Side-chain changes in a minibinder against an Anaerolineae response regulator

A glycine sits in a helix at the centre of this site, and its lack of a side chain leaves room for a binder to lie close among the hydrophobic residues around it. The target is a response regulator transcription factor from an Anaerolineae bacterium, possibly a single domain of it, and the binder is a helical protein of 63 residues. All structures and effects on binding described here are computed, and none has been measured.

Target sequence: MTNSPVIRVMIVDDHPQVRRGLGVFLELWDDFLFVGEADNGEKAVALVEELQPHVILMDLVMPVMDGVTATRIIRHNYPNVQIVVLTSTIDIEVIQEALDAGAKTYMLKNVTIDTMAKTIRSAASD

Starting design: MSKEELLYFVADILKKALKGKASKKTKKRALELAEEVLEEVKDDENYEVEPIIAESRKELVEQ

Here is the predicted structure of the unmutated complex.
């Protein structure tokens, strides 16, 4: 069995410039492939089958369907897809809800891009 | 994410892109985003990222 050297990453965040930044960020590394994006949890759930991500970067606070709800649905239906919460919120209770819903880990949007890359790799390798 | 946090994020991306093996297209996308975010910041605060953006513009447009 071989591990793919390319980690398929999907971005879910309701802020267009954050999504653009994350897309550019993913291009900085040889081992990431940006496979798609969604601007709310409902669209994310609808796209997972098509996009086949290994890791989803999931914002928590979004219109229509929030990240905790989306995490629960995706983890239930696609248990091989890992979710890393990437959020501005410091609400520990909401973060814990996302972890309880099946997210692998979380990080704040103010971490360095090197830390962000390491976190994505770690989530994908288990 | 506040606009200030986003500015630091995109500046970090741009700095990495300029040092690494990112394509010219990726570097231009990073620069364009950083310029947009910088323009949208409402404060008159002097941000540490303006020199990085100015340097990037020079390298990518004139190289």
């Amino acid at each position: 069995m071989t591990n793919s050297p390319v980690i398929r990453v999907m971005i879910v965040d309701d802020h267009p410039q954050v999504r653009r930044g994350l897309g550019v960020f993913l291009e900085l590394w040889d081992d990431f492939l940006f496979v798609g994006e969604a601007d709310n949890g409902e669209k994310a759930v609808a796209l997972v089958e098509e996009l086949q991500p290994h890791v989803i970067l999931m914002d928590l606070v979004m219109p229509v369907m929030d990240g905790v709800t989306a995490t629960r649905i995706i983890r239930h239906n696609y248990p091989n897809v890992q979710i890393v919460v990437l959020t501005s919120t410091i609400d520990i209770e909401v973060i814990q809800e996302a972890l309880d819903a099946g997210a692998k880990t979380y990080m704040l949007k103010n971490v360095t891009i090197d830390t962000m890359a390491k976190t994505i790799r770690s989530a994908a390798s288990d | 994410m506040s606009k200030e946090e986003l500015l630091y994020f995109v500046a970090d991306i741009l700095k990495k892109a300029l040092k690494g093996k990112a394509s010219k297209k990726t570097k231009k996308r990073a620069l364009e985003l950083a310029e947009e975010v910088l323009e949208e910041v409402k404060d008159d605060e002097n941000y540490e990222v303006e020199p990085i953006i100015a340097e990037s513009r020079k390298e990518l447009v004139e190289q």

The glycine is target G21. The binder's first helix covers it and the nonpolar surface nearby, while the second runs past target Q17, R20 and E27. Each variant is made from the running best, initially the starting design, and compared with it.

The first variant combines F9->P and A17->F in the first helix. Binder F9 lies against target G21, L22, I113 and M116, and A17 grazes target L28. The predicted effect is strongly negative, and no reliable binding pose emerges. Proline removes a broad nonpolar contact and tends to break helices, which probably matters, although the added bulk at 17 may contribute.

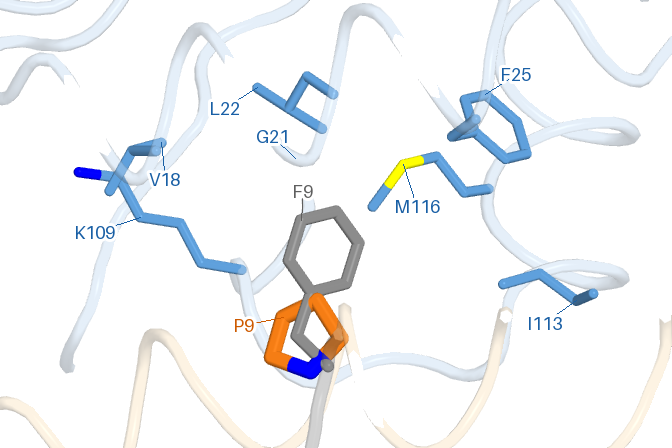
F9->P near target G21, L22, I113 and M116, with the old side chain gray, the new one orange and target residues blue. The close-ups each come from a single predicted structure, whose polar contacts are dashed; the text follows the consensus of the predictions, so the two can differ.

A30->D, E32->D and L33->V alter the second helix. Binder L33 rests on target Q17 and R20, while A30 and E32 only brush target V24 and R20, respectively. Predicted affinity decreases sharply, and the placement of the binder becomes uncertain. All the new residues are poorer helix formers, and D30 may also put a charge against nonpolar V24.

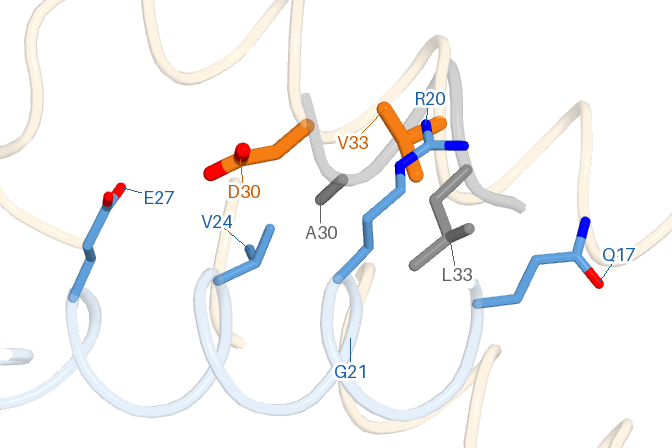
L33->V and A30->D, laid onto the earlier pose, near target Q17, R20, G21 and V24.

Next come E5->M and A22->E. Binder E5 has no consistent partner, and A22, in a loop, lightly touches target L28. This variant is expected to be a weaker binder. M5 meets target S88 and N110, E22 leans on L28, and binder K3 loses its hydrogen bond to target Q17. Both new contacts pair polar with nonpolar side chains, which may explain why they do not help.

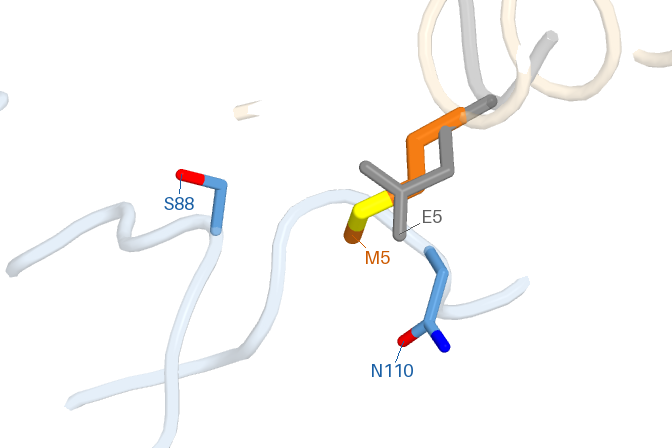
E5->M beside target S88 and N110.

E5->K accompanies A17->I and K21->M. Of the original binder residues, only A17 has even a marginal steady contact, with target L28. The result is a large predicted loss, without a dependable pose. K5 could be repelled by target K109, or I17 could crowd the binder's helices, but the old contacts do not settle the cause.

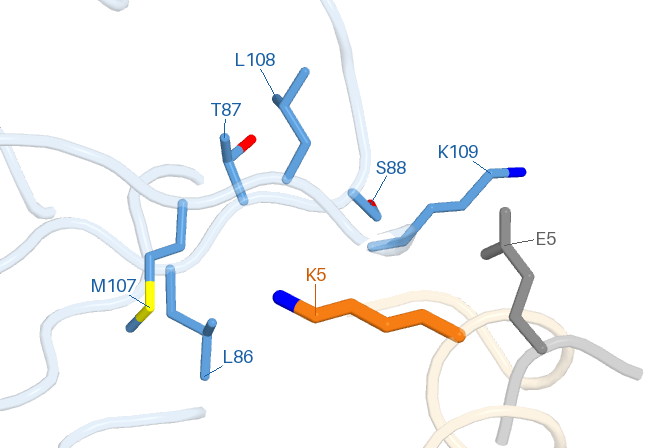
E5->K near target S88, L108 and K109.

A30->L, V37->R and E40->Y enlarge side chains along the second helix. Binder A30 skims target V24, V37 skims target Q17, and E40 hydrogen-bonds to Q17. Predicted affinity decreases greatly, and the model cannot place the binder with confidence. The added bulk may hold the helix off the target, and R37 brings a positive charge toward the region of target R20.

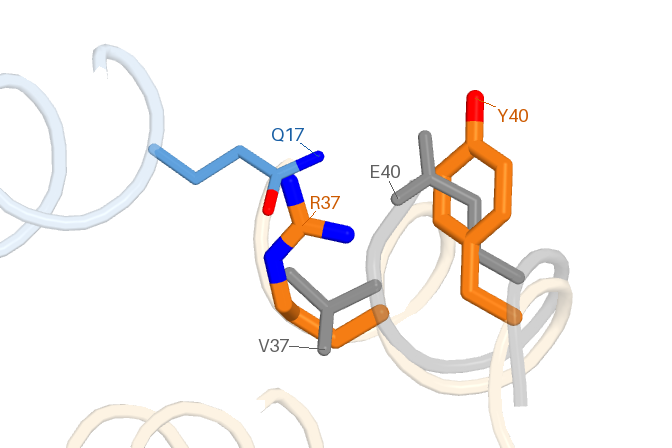
V37->R and E40->Y beside target Q17.

The following variant carries K3->S, D12->F and I13->M. Binder K3 hydrogen-bonds to target Q17, D12 hydrogen-bonds to the backbone of target I113, and I13 covers target G21, V24, F25 and L28. The predicted effect is heavily negative, with no settled pose. Phenylalanine cannot replace the side-chain hydrogen bond at 12, a plausible cause that cannot be separated from the other changes.

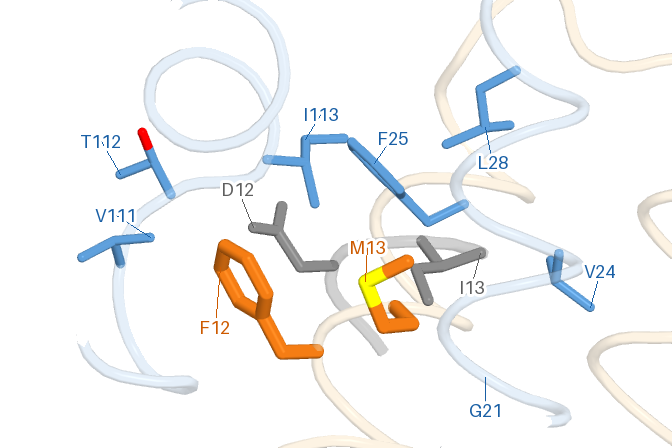
I13->M and D12->F near target V24, F25, L28 and I113.

M1->S, I13->Y and R29->I all change interface residues. Binder M1 lies on target V18 and K109, with a backbone hydrogen bond to target S88. I13 occupies the patch around target F25, and R29 touches target V24 and forms a salt bridge with target E27. A much weaker binder is predicted, and its pose is unresolved. Tyrosine may be too large for the patch, while the other mutations give up nonpolar surface and a charge pair.

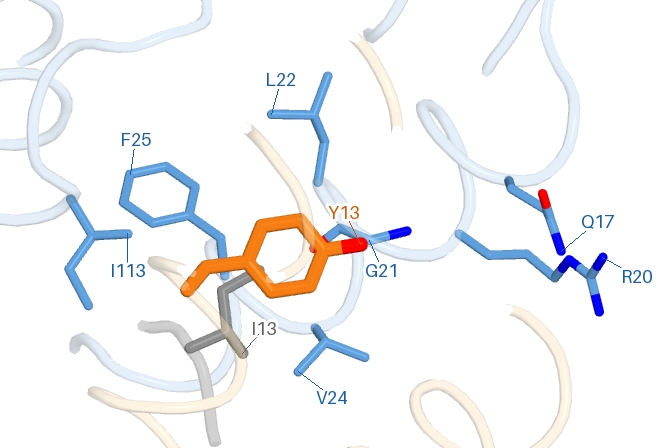
I13->Y near target G21, L22, V24 and F25.

F9->I is tested with L33->Y and E40->D. Binder F9 spans target G21, L22, I113 and M116, L33 meets target Q17 and R20, and E40 bonds to Q17. The predicted loss is large, and no trustworthy complex forms. Isoleucine probably fills less of the space occupied by F9, and the hydroxyl of Y33 may lack a partner.

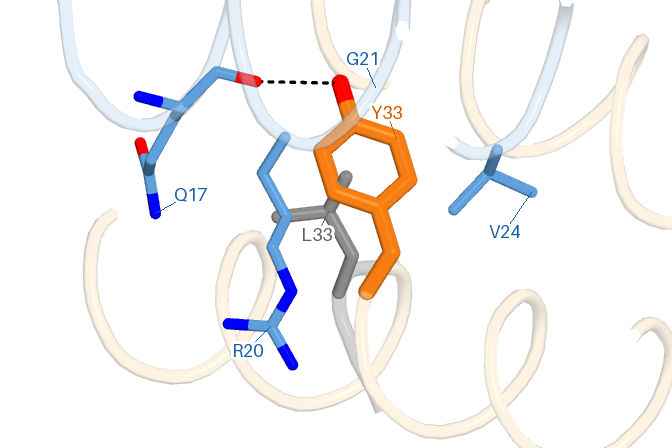
L33->Y near target Q17, R20, G21 and V24.

Another variant joins D12->Q, I13->L and R29->K. Binder D12 bonds to the target I113 backbone, I13 sits on the patch around target F25, and R29 contacts target V24 and E27. Predicted affinity increases, and this becomes the running best. Q12 keeps the backbone bond and also reaches target T112, L13 covers the same patch, and K29 keeps the E27 salt bridge but leaves V24. Binder E5 now touches target N110, while the links from binder K3 to target Q17 and from binder K16 to target D114 disappear. The combination seems to refine the fit while preserving the main chemistry.

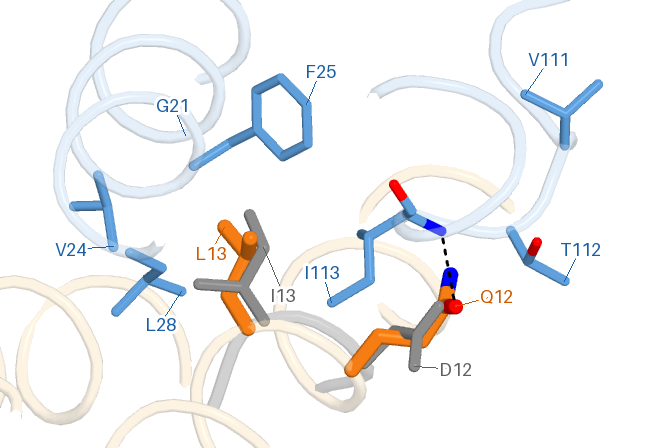
I13->L and D12->Q near target F25, L28, T112 and I113.

K16->R is paired with Q63->N. Binder K16 lies across target L28, W29 and I113, whereas terminal Q63 has no lasting contact. The predicted effect is about neutral, so neither mutation is kept. R16 retains those neighbours and restores the salt bridge to target D114. That bridge appears to add little, perhaps because water competes for it.

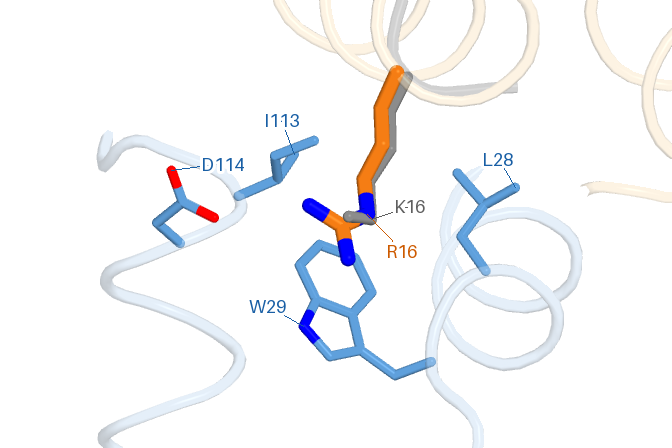
K16->R near target L28, W29, I113 and D114.

G20->I, L33->F and E40->L follow. Binder G20 has no steady partner, L33 rests on target Q17 and R20, and E40 hydrogen-bonds to Q17. There is a predicted gain, and all three pass into the running best. I20 reaches target L28, F33 extends its contacts to target G21, and binder E36 settles against target R20, while L40 makes no regular contact. The flat ring probably suits the opening over the glycine, though I20 may share the credit.

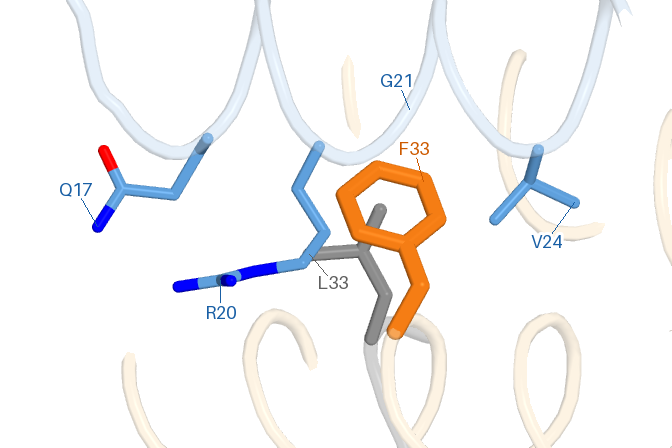
L33->F near target Q17, R20 and G21.

In the next variant, Q12->E joins K29->I and F33->L. Binder Q12 bonds to the target I113 backbone, K29 pairs with target E27, and F33 covers target Q17, R20 and G21. The predicted effect is negative. E12 preserves the bond, but I29 trades the salt bridge for contact with target V24, and L33 falls short of G21. Binder F9, T26 and E36 also lose their contact with target F25, hydrogen bond to E27 and packing on R20, respectively. The changes at 29 and 33 are thus the likelier causes.

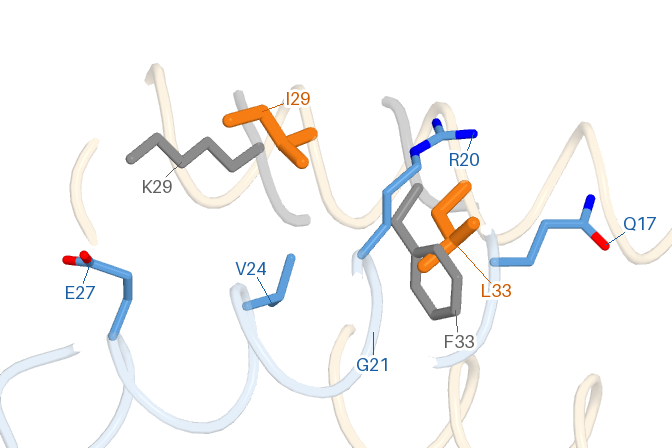
F33->L and K29->I near target R20, G21, V24 and E27.

K16->R returns, now with V41->T. Binder K16 still lies on target L28, W29 and I113, and V41 has no persistent target contact. The variant is expected to be a stronger binder and takes over as the running best. R16 keeps these contacts and adds a hydrogen bond to the L28 backbone, while T41 stays clear of the target. The new bond may help, but arginine brought no predicted gain earlier, so the altered background or T41 may matter too.

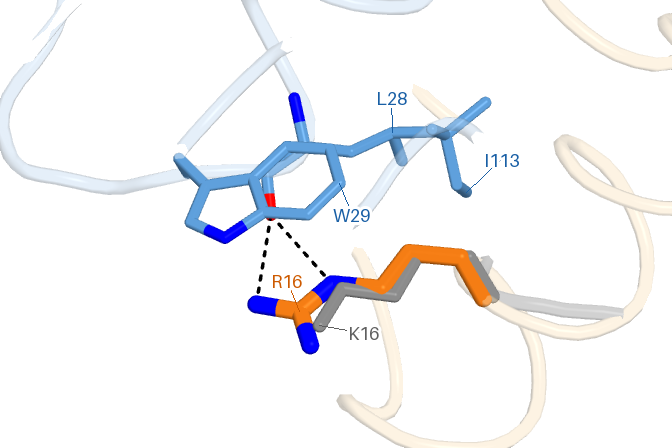
K16->R near target L28, W29 and I113.

K27->M, A30->L and V61->A are introduced together. Binder A30 just touches target V24, and the other two have no stable target contacts. Predicted affinity decreases steeply. L30 presses on V24, binder L13 loses touch with it, and binder E5 loses a hydrogen bond it had formed with target N110. Leucine may act as a wedge, consistent with the large predicted loss in the earlier variant containing it.

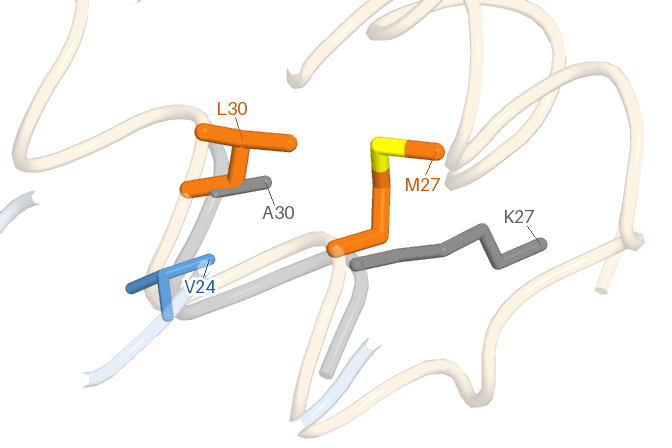
A30->L and K27->M, shown with target V24.

K27->M is also combined with N46->Y, in a binder loop. Neither original residue contacts the target consistently. The outcome is a predicted loss. Neither replacement engages the target, so the contacts offer no explanation.

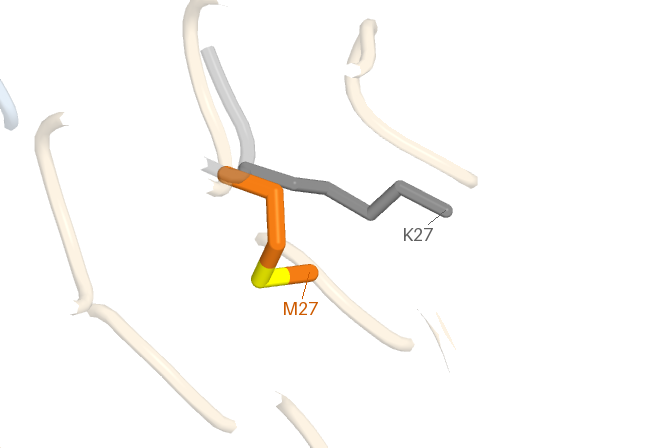
K27->M, with no target residue close enough to be drawn.

L7->I, L13->I and E55->R form another variant. Binder L13 covers target G21, V24, F25 and L28, while L7 and E55 lack steady target partners. A weaker binder is expected. I13 retains only G21 and L28, and the links from binder E5 to target N110 by hydrogen bond and from binder F33 to target Q17 are lost. Isoleucine, branched close to the backbone, seems to fit this background less well, although the other mutations could act through the fold.

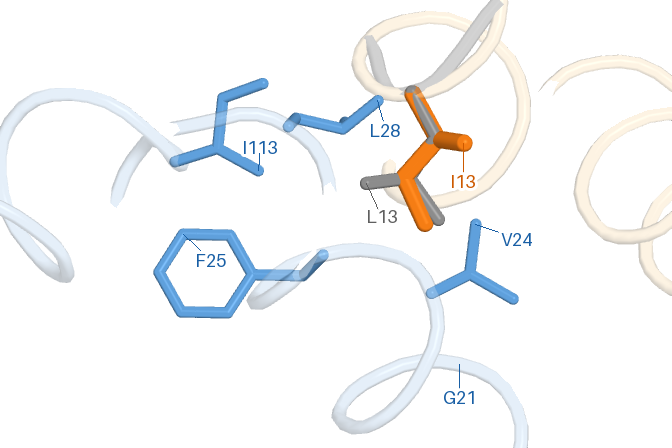
L13->I near target G21, V24, F25 and L28.

E5->T, Q12->L and E36->Q change polar contacts. Binder E5 hydrogen-bonds to target N110, Q12 touches target T112 and bonds to the I113 backbone, and E36 bonds to target Q17 and forms a salt bridge with target R20. The predicted effect is strongly negative. T5 and L12 merely touch N110 and I113, respectively, and Q36 meets R20 through packing and a hydrogen bond without charge pairing. The combined loss of polar anchors is the likely reason.

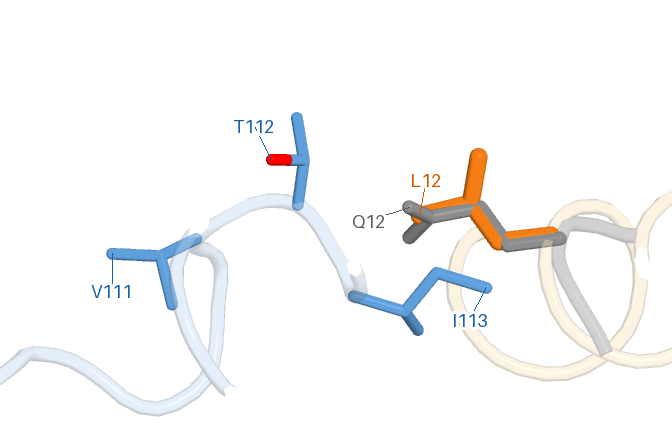
Q12->L near target V111, T112 and I113.

The best design overall carries D12->Q, I13->L, K16->R, G20->I, R29->K, L33->F, E40->L and V41->T. It is predicted to bind far more strongly than the starting design, with a confidently modelled interface in which binder L40 also touches target Q17.

Final design: MSKEELLYFVAQLLKRALKIKASKKTKKKALEFAEEVLELTKDDENYEVEPIIAESRKELVEQ

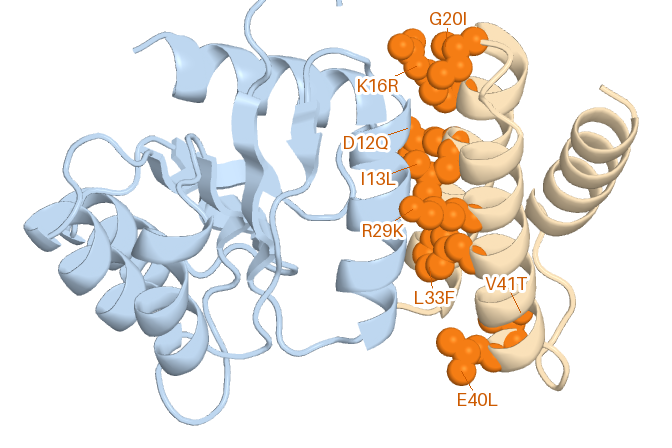
The final complex, with the target pale blue, the binder pale orange and side chains that differ from the start as orange spheres.

The predictions favor a close nonpolar fit around target G21, although every mutation was tested in combination. Binder position 9 suits phenylalanine against target L22, F25, I113 and M116, position 13 suits leucine over target V24, F25 and L28, and position 33 suits phenylalanine across target Q17, R20 and G21. Isoleucine at 20 and methionine at 1 extend this cover to target L28 and V18.

Around that core, the predictions favor polar partners on the binder: glutamate at 5 for target N110, glutamine at 12 for the target I113 backbone, arginine at 16 along target L28 and W29, lysine at 29 for target E27, and glutamate at 36 for target Q17 and R20. They argue against proline in the first helix, tyrosine at 13 or 33, bulk or charge in place of alanine at 30, and hydrophobic replacements for the polar side chains at 5, 12 and 29.